# Side-chain replacements in a minibinder against flagellin

The target is flagellin from Lachnospiraceae.

Target sequence: MAYRDENGKITIDDVAAGEDIRKIERAQAILQNALQSLRAAQTEGANSKGQTAQAIYDKSQELINQIQRLDNNLEETTNYIRHVLAVYKAKDEMLKAIMASQNMV

Starting binder sequence: EEEEEENEETYQKIAEKLAEAHKDFVESVKEFADDDDDDDDDLKEQFEEIADLMWDLLKEAVGKGDDKVKKFFKKALGL

In silico complex, binder last:
Amino acid sequence: MAYRDENGKITIDDVAAGEDIRKIERAQAILQNALQSLRAAQTEGANSKGQTAQAIYDKSQELINQIQRLDNNLEETTNYIRHVLAVYKAKDEMLKAIMASQNMV
Amino acid sequence: EEEEEENEETYQKIAEKLAEAHKDFVESVKEFADDDDDDDDDLKEQFEEIADLMWDLLKEAVGKGDDKVKKFFKKALGL
Repeated sequence: MAYRDENGKITIDDVAAGEDIRKIERAQAILQNALQSLRAAQTEGANSKGQTAQAIYDKSQELINQIQRLDNNLEETTNYIRHVLAVYKAKDEMLKAIMASQNMV
Repeated sequence: EEEEEENEETYQKIAEKLAEAHKDFVESVKEFADDDDDDDDDLKEQFEEIADLMWDLLKEAVGKGDDKVKKFFKKALGL
């Protein structure tokens, strides 16, 4: 993705960044399936008023909350990668405009 | 006792959903981390913490379930 070379220059490999985004997005989609299954387990537990079902419900909620936090962190990571790519694309477009204006007669 | 035996069918359905969640989460871990050289160590650690919590929840559900629930969990987890 991004790295700093020996001259302090930041380099973006947009192919590698795109692959990282796709991996993270696939992991997020699979996490949503896990969340669906956890919430389905809570719904089944709600059909029972036993103390054991309530304990499972409460622990499942903690797990759902932590998976939600992970999903948010994954989304933040992809948004950061997209932001860096957008900044580089904007700089590339600005350089092209500068070069075009220099070539105009 | 009475509350723990309230509904075997309910606990079987809970076990099924927890097993599905565990399978999906493990698949998500595999999708996120193709090898150990991933640069996102903080995210990898977060995945591992969630895996531990999920395993603890599965052990609690199996420990509080009857023998049918325990067999189901072991079958679903490939144990």

All structures and binding changes described here are computed predictions, not measurements.

## Variant 1

The Lys17Glu, Glu20Gln and Phe32Lys variant likely engages the target more weakly than the starting design. In the starting binder's first helix, Lys17 lies against target Ala40 and Ala41, and Phe32 against target Leu74. The variant has no reliable pose, but a charged lysine is plausibly a poor partner for leucine.

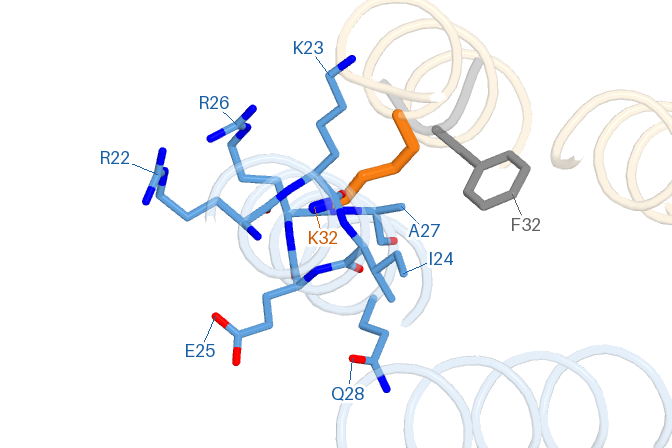
Phe32Lys near target Lys23, Arg26 and Ala27, overlaid on the earlier pose, with the old side chain gray, the new one orange and target residues blue. These views use one predicted model apiece and draw its polar contacts as dashes; a bond that most other predictions lack is treated as absent in the text.

## Variant 2

Glu6Gly, Phe32Met and Ile50Val, placed in the starting design, shift predicted binding unfavorably. Ile50, on the binder's second helix, rests against target Gln66, Ile67 and Leu70. Valine may fill that space less well, though the new pose is too uncertain to tell.

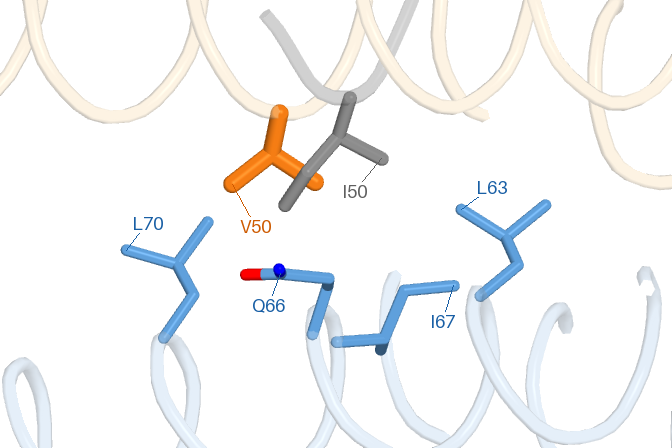
Ile50Val with target Leu63, Gln66, Ile67 and Leu70.

## Variant 3

Here Phe25Leu and Ile50Trp lower predicted binding. Leucine removes the ring that meets target Leu31, while tryptophan may crowd the site around target Ile67 and Leu70. No dependable pose emerges to separate these possibilities.

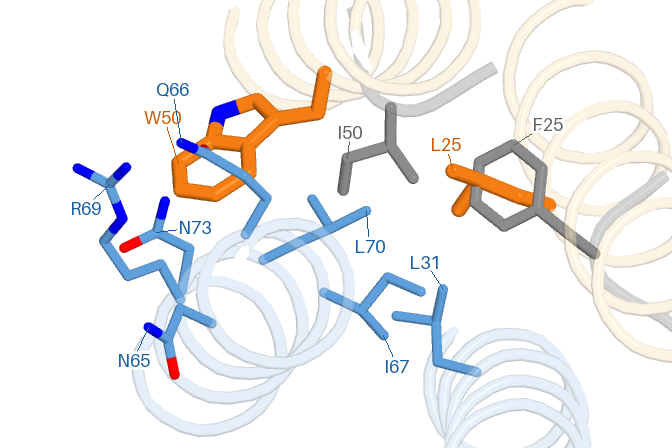
Ile50Trp and Phe25Leu with target Leu31, Gln66, Ile67 and Leu70.

## Variant 4

Consider Glu3Asp, Phe47Thr, Ile50Leu and Lys64Glu, which together tend to worsen modelled binding. Binder Phe47 covers target Leu70 and Leu74, a nonpolar patch that a small, polar threonine would probably leave exposed. The variant's own contacts are unresolved, and the starting design remains the current lead.

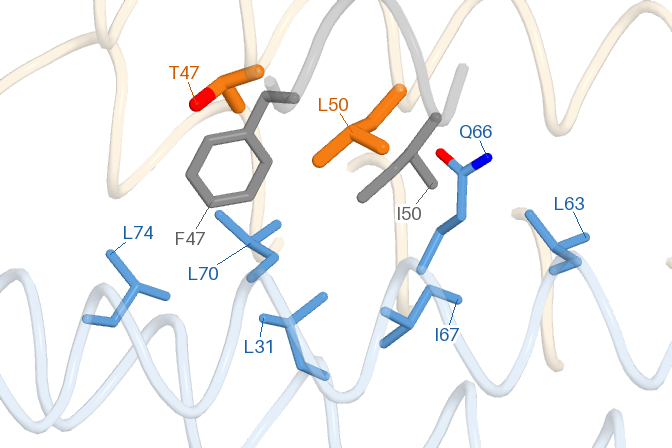
Ile50Leu and Phe47Thr, overlaid on the earlier pose, with target Ile67, Leu70 and Leu74.

## Variant 5

Glu6Arg with Asp24Pro, compared with the current lead, is predicted to roughly preserve affinity. Binder Glu6 has no stable contact, whereas Asp24 touches target Asn33 and Ala34. Proline usually disturbs a helix, and the uncertain pose cannot explain this apparent tolerance. Neither replacement is kept.

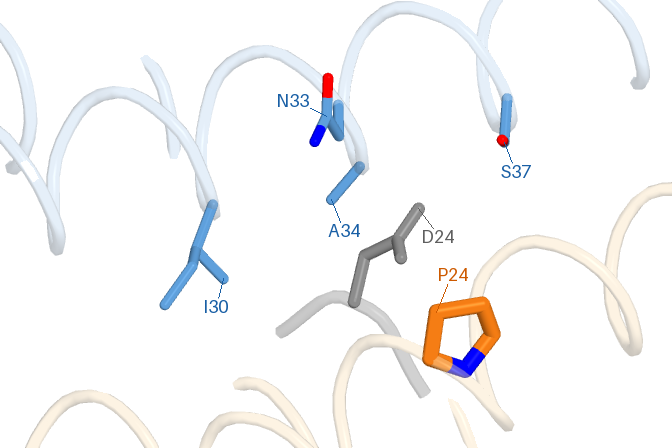
Asp24Pro with target Ile30, Asn33, Ala34 and Ser37.

## Variant 6

Tyr11Ser and Lys17Tyr, applied to this binder, yield a tighter predicted complex. Tyr17 keeps the lysine's contacts with target Ala40 and Ala41 and extends to Glu44, its flat ring plausibly suiting the shallow alanine surface. Ser11 gives up the tyrosine's packing against target Thr52, Ala53 and Ile56, and its hydrogen bond to the Ala53 backbone.

Elsewhere, binder Leu18 reaches target Ile56, while binder Glu60 loses its salt bridge to target Lys59. This variant becomes the current lead.

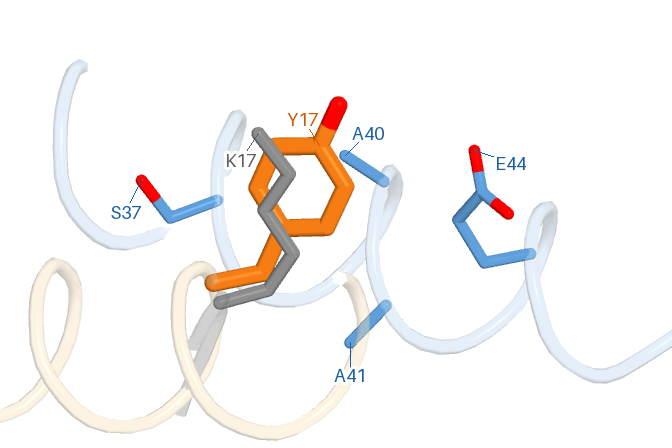
Lys17Tyr with target Ser37, Ala40, Ala41 and Glu44.

## Variant 7

With Asp24Glu, Glu49Asn, Leu57Met and Ala61Leu, engagement with the target likely fades. Binder Leu57 lies against target Ile56, Lys59 and Ser60, and Ala61 just grazes Ile56. Longer side chains may crowd this region, although the variant cannot be placed reliably.

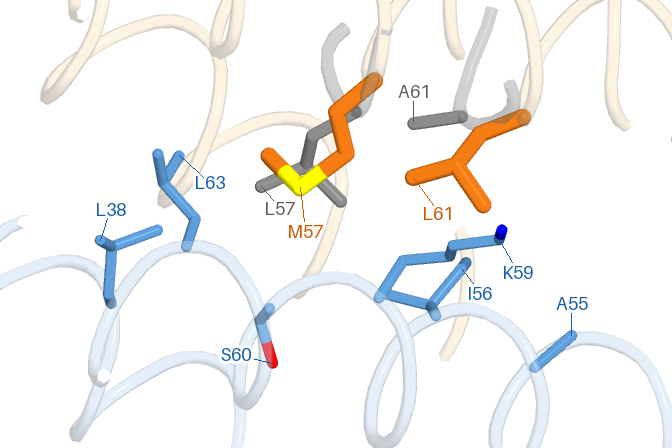
Leu57Met and Ala61Leu with target Ile56, Lys59, Ser60 and Leu63.

## Variant 8

Lys13Tyr and Asp56Glu, introduced into the current lead, shift modelled binding unfavorably. Binder Lys13 sits against target Glu44, while binder Asp56 only brushes target Lys59. The new pose is unresolved, but losing a positive charge beside the glutamate is a possible cause.

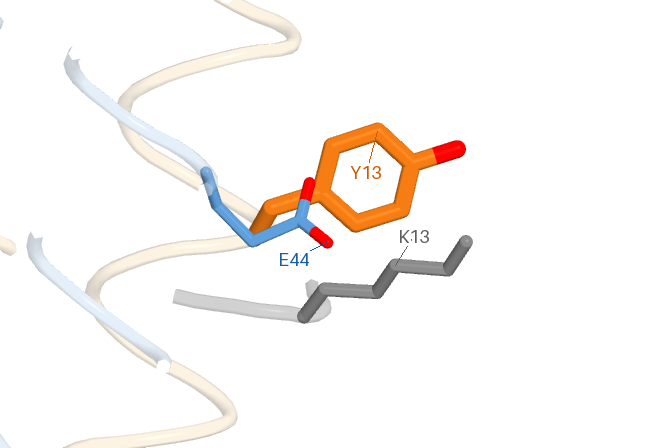
Lys13Tyr with target Glu44.

## Variant 9

Here Glu20Trp, Asp24Gln and Gln46Glu lower predicted binding sharply, leaving no trustworthy pose. Binder Gln46 touches target Leu70 and hydrogen-bonds to Asn73, and glutamate cannot donate a hydrogen bond as the amide can. Tryptophan also adds considerable bulk opposite target Ser37.

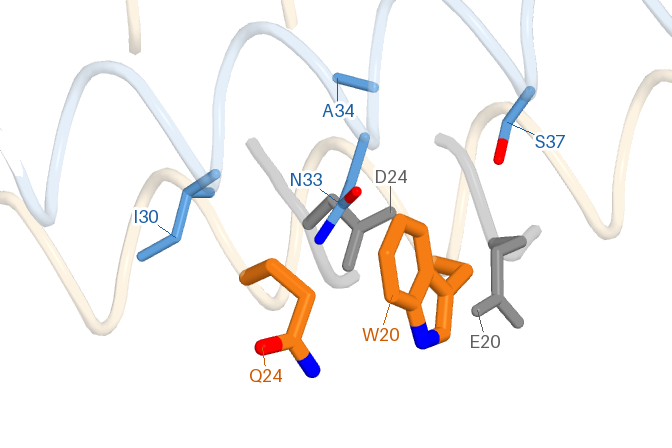
Asp24Gln and Glu20Trp with target Asn33, Ala34 and Ser37.

## Variant 10

Consider Thr10Ile, Ser11Asp, Asp24Asn and Lys64Ala, which together improve modelled binding greatly. Where serine had no stable contact, Asp11 meets target Gly50 and Thr52 and hydrogen-bonds to the backbone of Gln51, Thr52 and Ala53. These residues begin a target helix, and a carboxylate is well suited to capping the free backbone NH groups at such a site.

Binder Ile10 retains contact with target Glu44 and Ser48, Asn24 adds target Ile30, and Ala64 touches target Gln51 instead of Ala55. The cap is an attractive explanation, but it is not tested alone. All four replacements pass into the current lead.

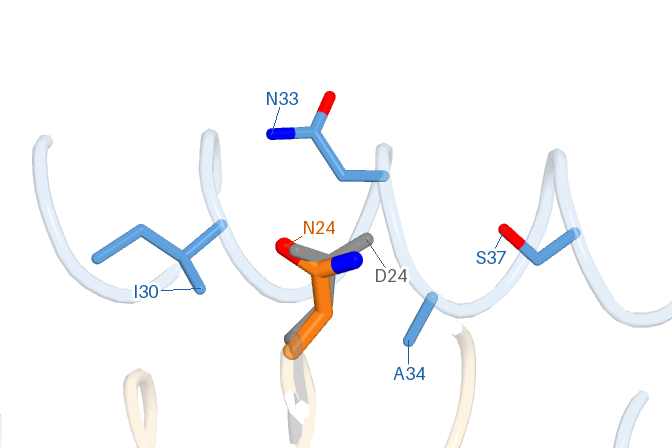
Asp24Asn with target Ile30, Asn33, Ala34 and Ser37.

## Variant 11

Glu20Lys, Glu27Lys and Glu31Val, compared with the current lead, are predicted to leave affinity about the same. The lysines keep the glutamates' contacts with target Ser37 and Ile30, respectively. Val31 still lies against target Arg26, Ala27 and Ile30 but loses the salt bridge to Arg26, while binder Glu60 regains its bridge to target Lys59. These positions appear tolerant, and the lead is unchanged.

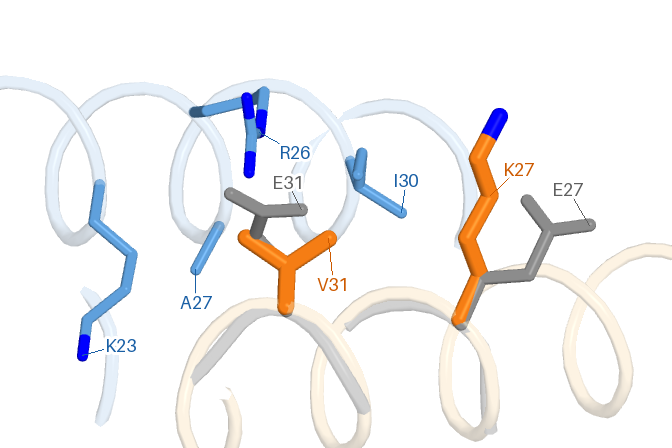
Glu31Val and Glu27Lys with target Arg26, Ala27 and Ile30.

## Variant 12

Asp11Ser, Phe25Glu, Asp56Gln and Ala64Leu, applied together, yield a far looser predicted complex with no reliable pose. Serine removes the capping carboxylate, and glutamate puts a charge where the binder's phenylalanine met target Leu31. Either could be costly.

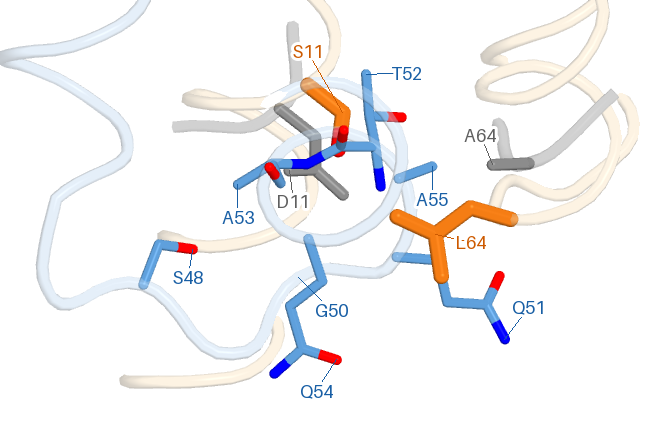
Ala64Leu and Asp11Ser, overlaid on the earlier pose, with target Gly50, Gln51, Thr52 and Ala53.

## Variant 13

The Asp11Gln and Glu31Gln variant likely engages the target much more weakly. Gln11 loses the backbone hydrogen bonds and only skims target Thr52 and Ile56. Gln31 keeps its packing but loses the salt bridge to target Arg26. Because variant 11 gives up that bridge with little net effect, the missing cap is the likelier cause.

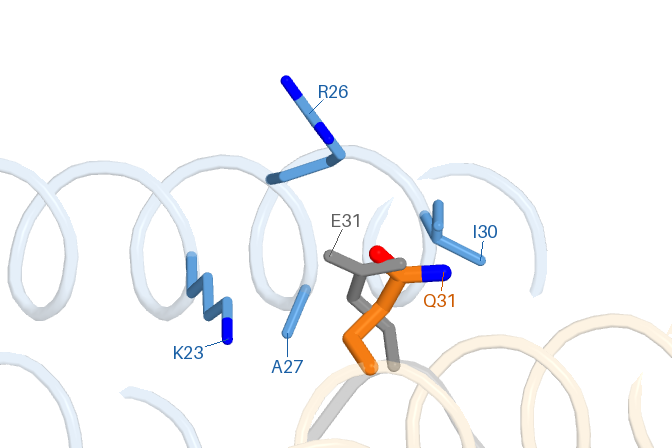
Glu31Gln with target Lys23, Arg26, Ala27 and Ile30.

## Variant 14

Ser28Ala and Met54Val, placed in the current lead, shift predicted binding very unfavorably. Binder Ser28 nestles against target Ile30 and Leu31, and Met54 reaches target Leu63. Alanine lacks the hydroxyl that bonds to the target Ala27 backbone in the starting design, and valine may fall short of Leu63. Without a dependable pose, both explanations are tentative.

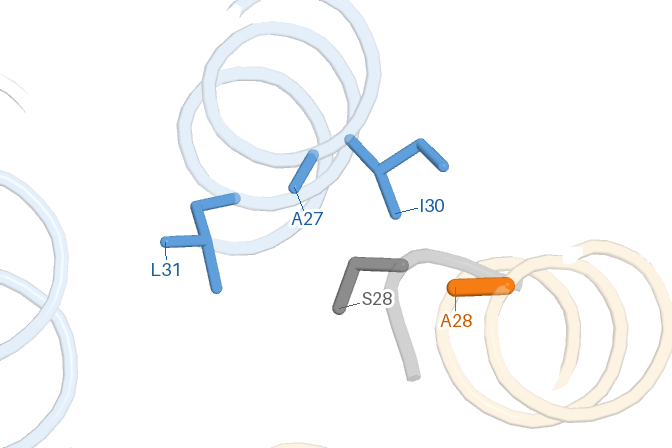
Ser28Ala with target Ala27, Ile30 and Leu31.

## Variant 15

Here Ile14Val and Glu27Lys raise predicted binding. Val14 keeps the isoleucine's contacts with target Glu44, Ala53 and Ile56 but no longer reaches Ala41. Lys27 lies against target Ile30, as the glutamate did, and also appears in the neutral variant 11. The contacts do not explain the gain. Both replacements enter the current lead.

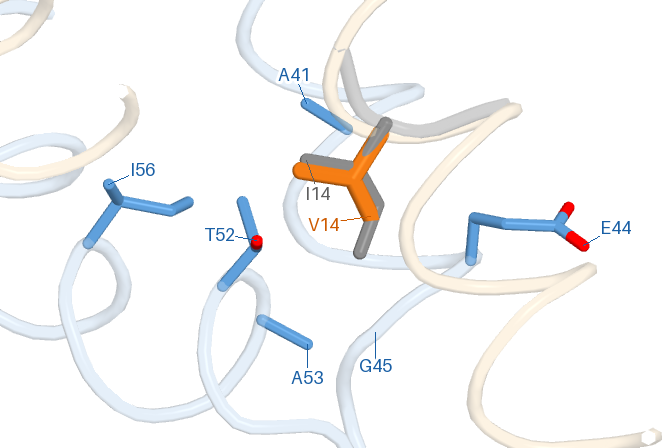
Ile14Val with target Ala41, Glu44, Ala53 and Ile56.

## Variant 16

Consider Glu31Asp, Phe32Tyr, Leu43Trp and Phe47Lys, which together worsen modelled binding severely. Binder Phe32, Leu43 and Phe47 converge on target Leu74, with Phe47 also covering Leu70. The variant's pose is unresolved, but adding bulk and charge probably disrupts this hydrophobic cluster.

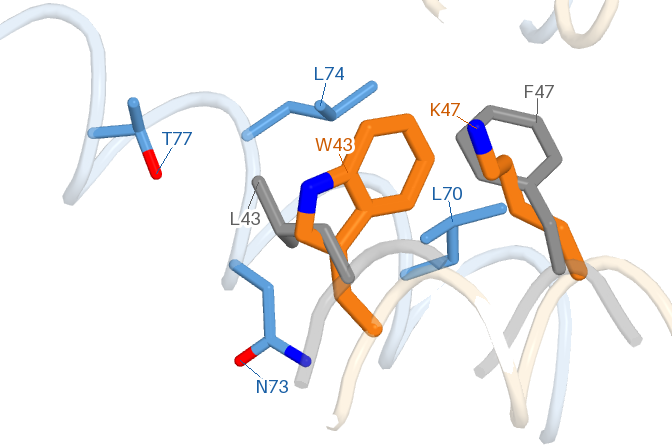
Leu43Trp and Phe47Lys with target Leu70, Asn73, Leu74 and Thr77.

## Variant 17

Tyr17Met, Leu18Met, Lys27Tyr and Val69Ala, compared with the current lead, are predicted to reduce affinity greatly. Met17 keeps the tyrosine's partners, and Met18 adds target Leu38 and Ala41. However, Tyr27 hardly reaches target Ile30, Ala69 loses a faint contact with target Thr52, and binder Ser28 loses its hydrogen bond to the target Ala27 backbone. These losses may contribute, but do not clearly account for so large a drop.

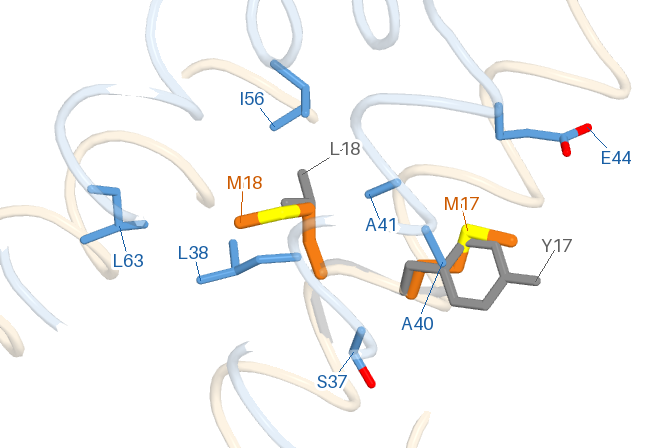
Tyr17Met and Leu18Met with target Leu38, Ala40, Ala41, Glu44 and Ile56.

## Variant 18

Ala21Ser, Phe32Gln, Phe47Gln and Ala64Asp, applied to this binder, yield a much looser predicted complex that cannot be placed with confidence. Binder Ala21 faces target Ala34 and Leu38, and both phenylalanines meet target Leu74. Polar groups would probably be poorly satisfied against these nonpolar surfaces.

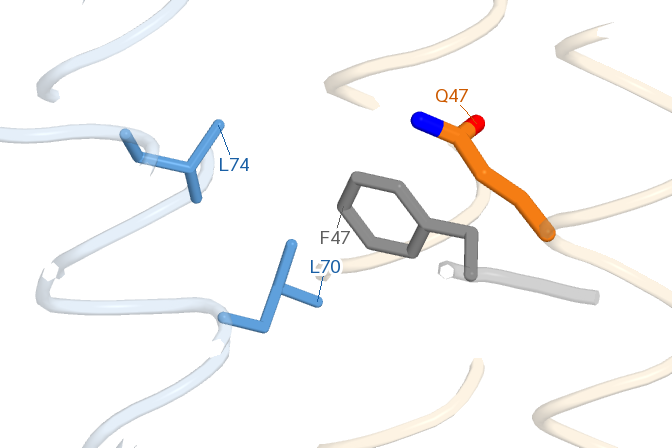
Phe47Gln, overlaid on the earlier pose, with target Leu70 and Leu74.

## Variant 19

With Phe25Tyr, Leu53Glu and Leu57Val, engagement with the target likely intensifies. Tyr25 keeps target Leu31 and also reaches Ile67, spanning two target helices. Val57 holds target Ile56 and Lys59 but releases Ser60. Glu53 retains target Leu63, loses Gln66 and sits near the like-charged Glu62. The longer reach of Tyr25 may outweigh that repulsion, though no replacement is isolated. All three are kept.

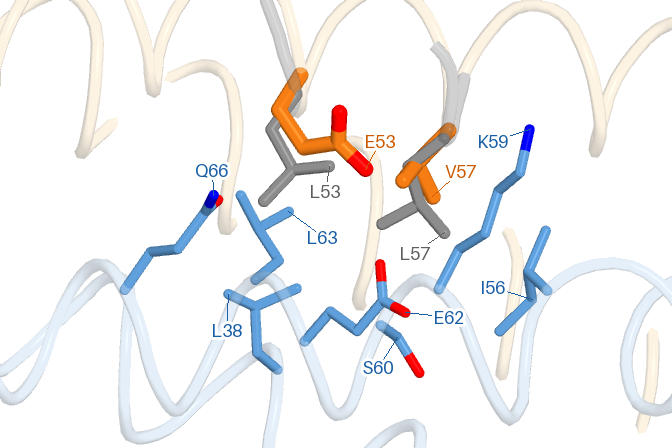
Leu57Val and Leu53Glu with target Ile56, Lys59, Glu62 and Leu63.

## What the target asks of a binder

Variant 19 is the best design overall, with a confidently modelled interface and far stronger predicted binding than the start.

Final binder sequence: EEEEEENEEIDQKVAEYLAEAHKNYVKSVKEFADDDDDDDDDLKEQFEEIADEMWDVLKEAVGAGDDKVKKFFKKALGL

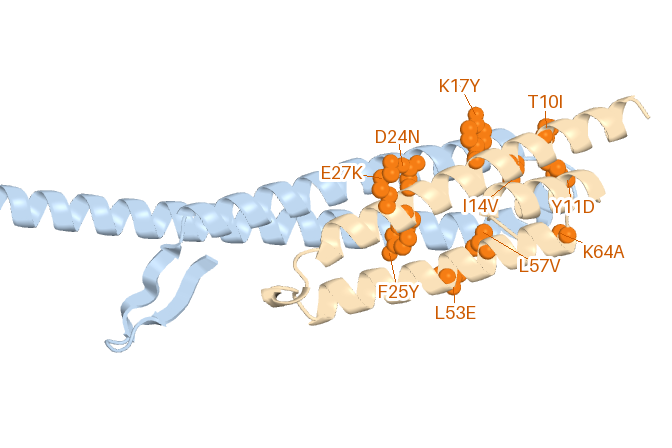
The whole final complex, with the target pale blue, the binder pale orange and side chains that differ from the start as orange spheres.

The predictions favor two binder helices laid along the target's hydrophobic helical face. Since replacements come in groups, each positional preference is an inference.

At one end, they favor aspartate at binder position 11, capping the target backbone from Gln51 to Ala53. Nearby, Lys13 pairs with target Glu44, a branched nonpolar residue at 14 meets target Ile56, and Tyr17 covers target Ala40 and Ala41. In the middle, they favor small side chains at 21 and 28, with the Ser28 hydroxyl bonding to the target Ala27 backbone, and an aromatic ring at 25 against target Leu31 and Ile67.

Binder Phe32, Leu43, Phe47, Ile50 and Met54 provide nonpolar cover from target Leu63 to Leu74, while binder Gln46 hydrogen-bonds to target Asn73. The salt bridge from binder position 31 to target Arg26 appears dispensable. The predictions argue against removing the aspartate cap, resizing Ile50, or putting polar or charged side chains against target Leu70 and Leu74.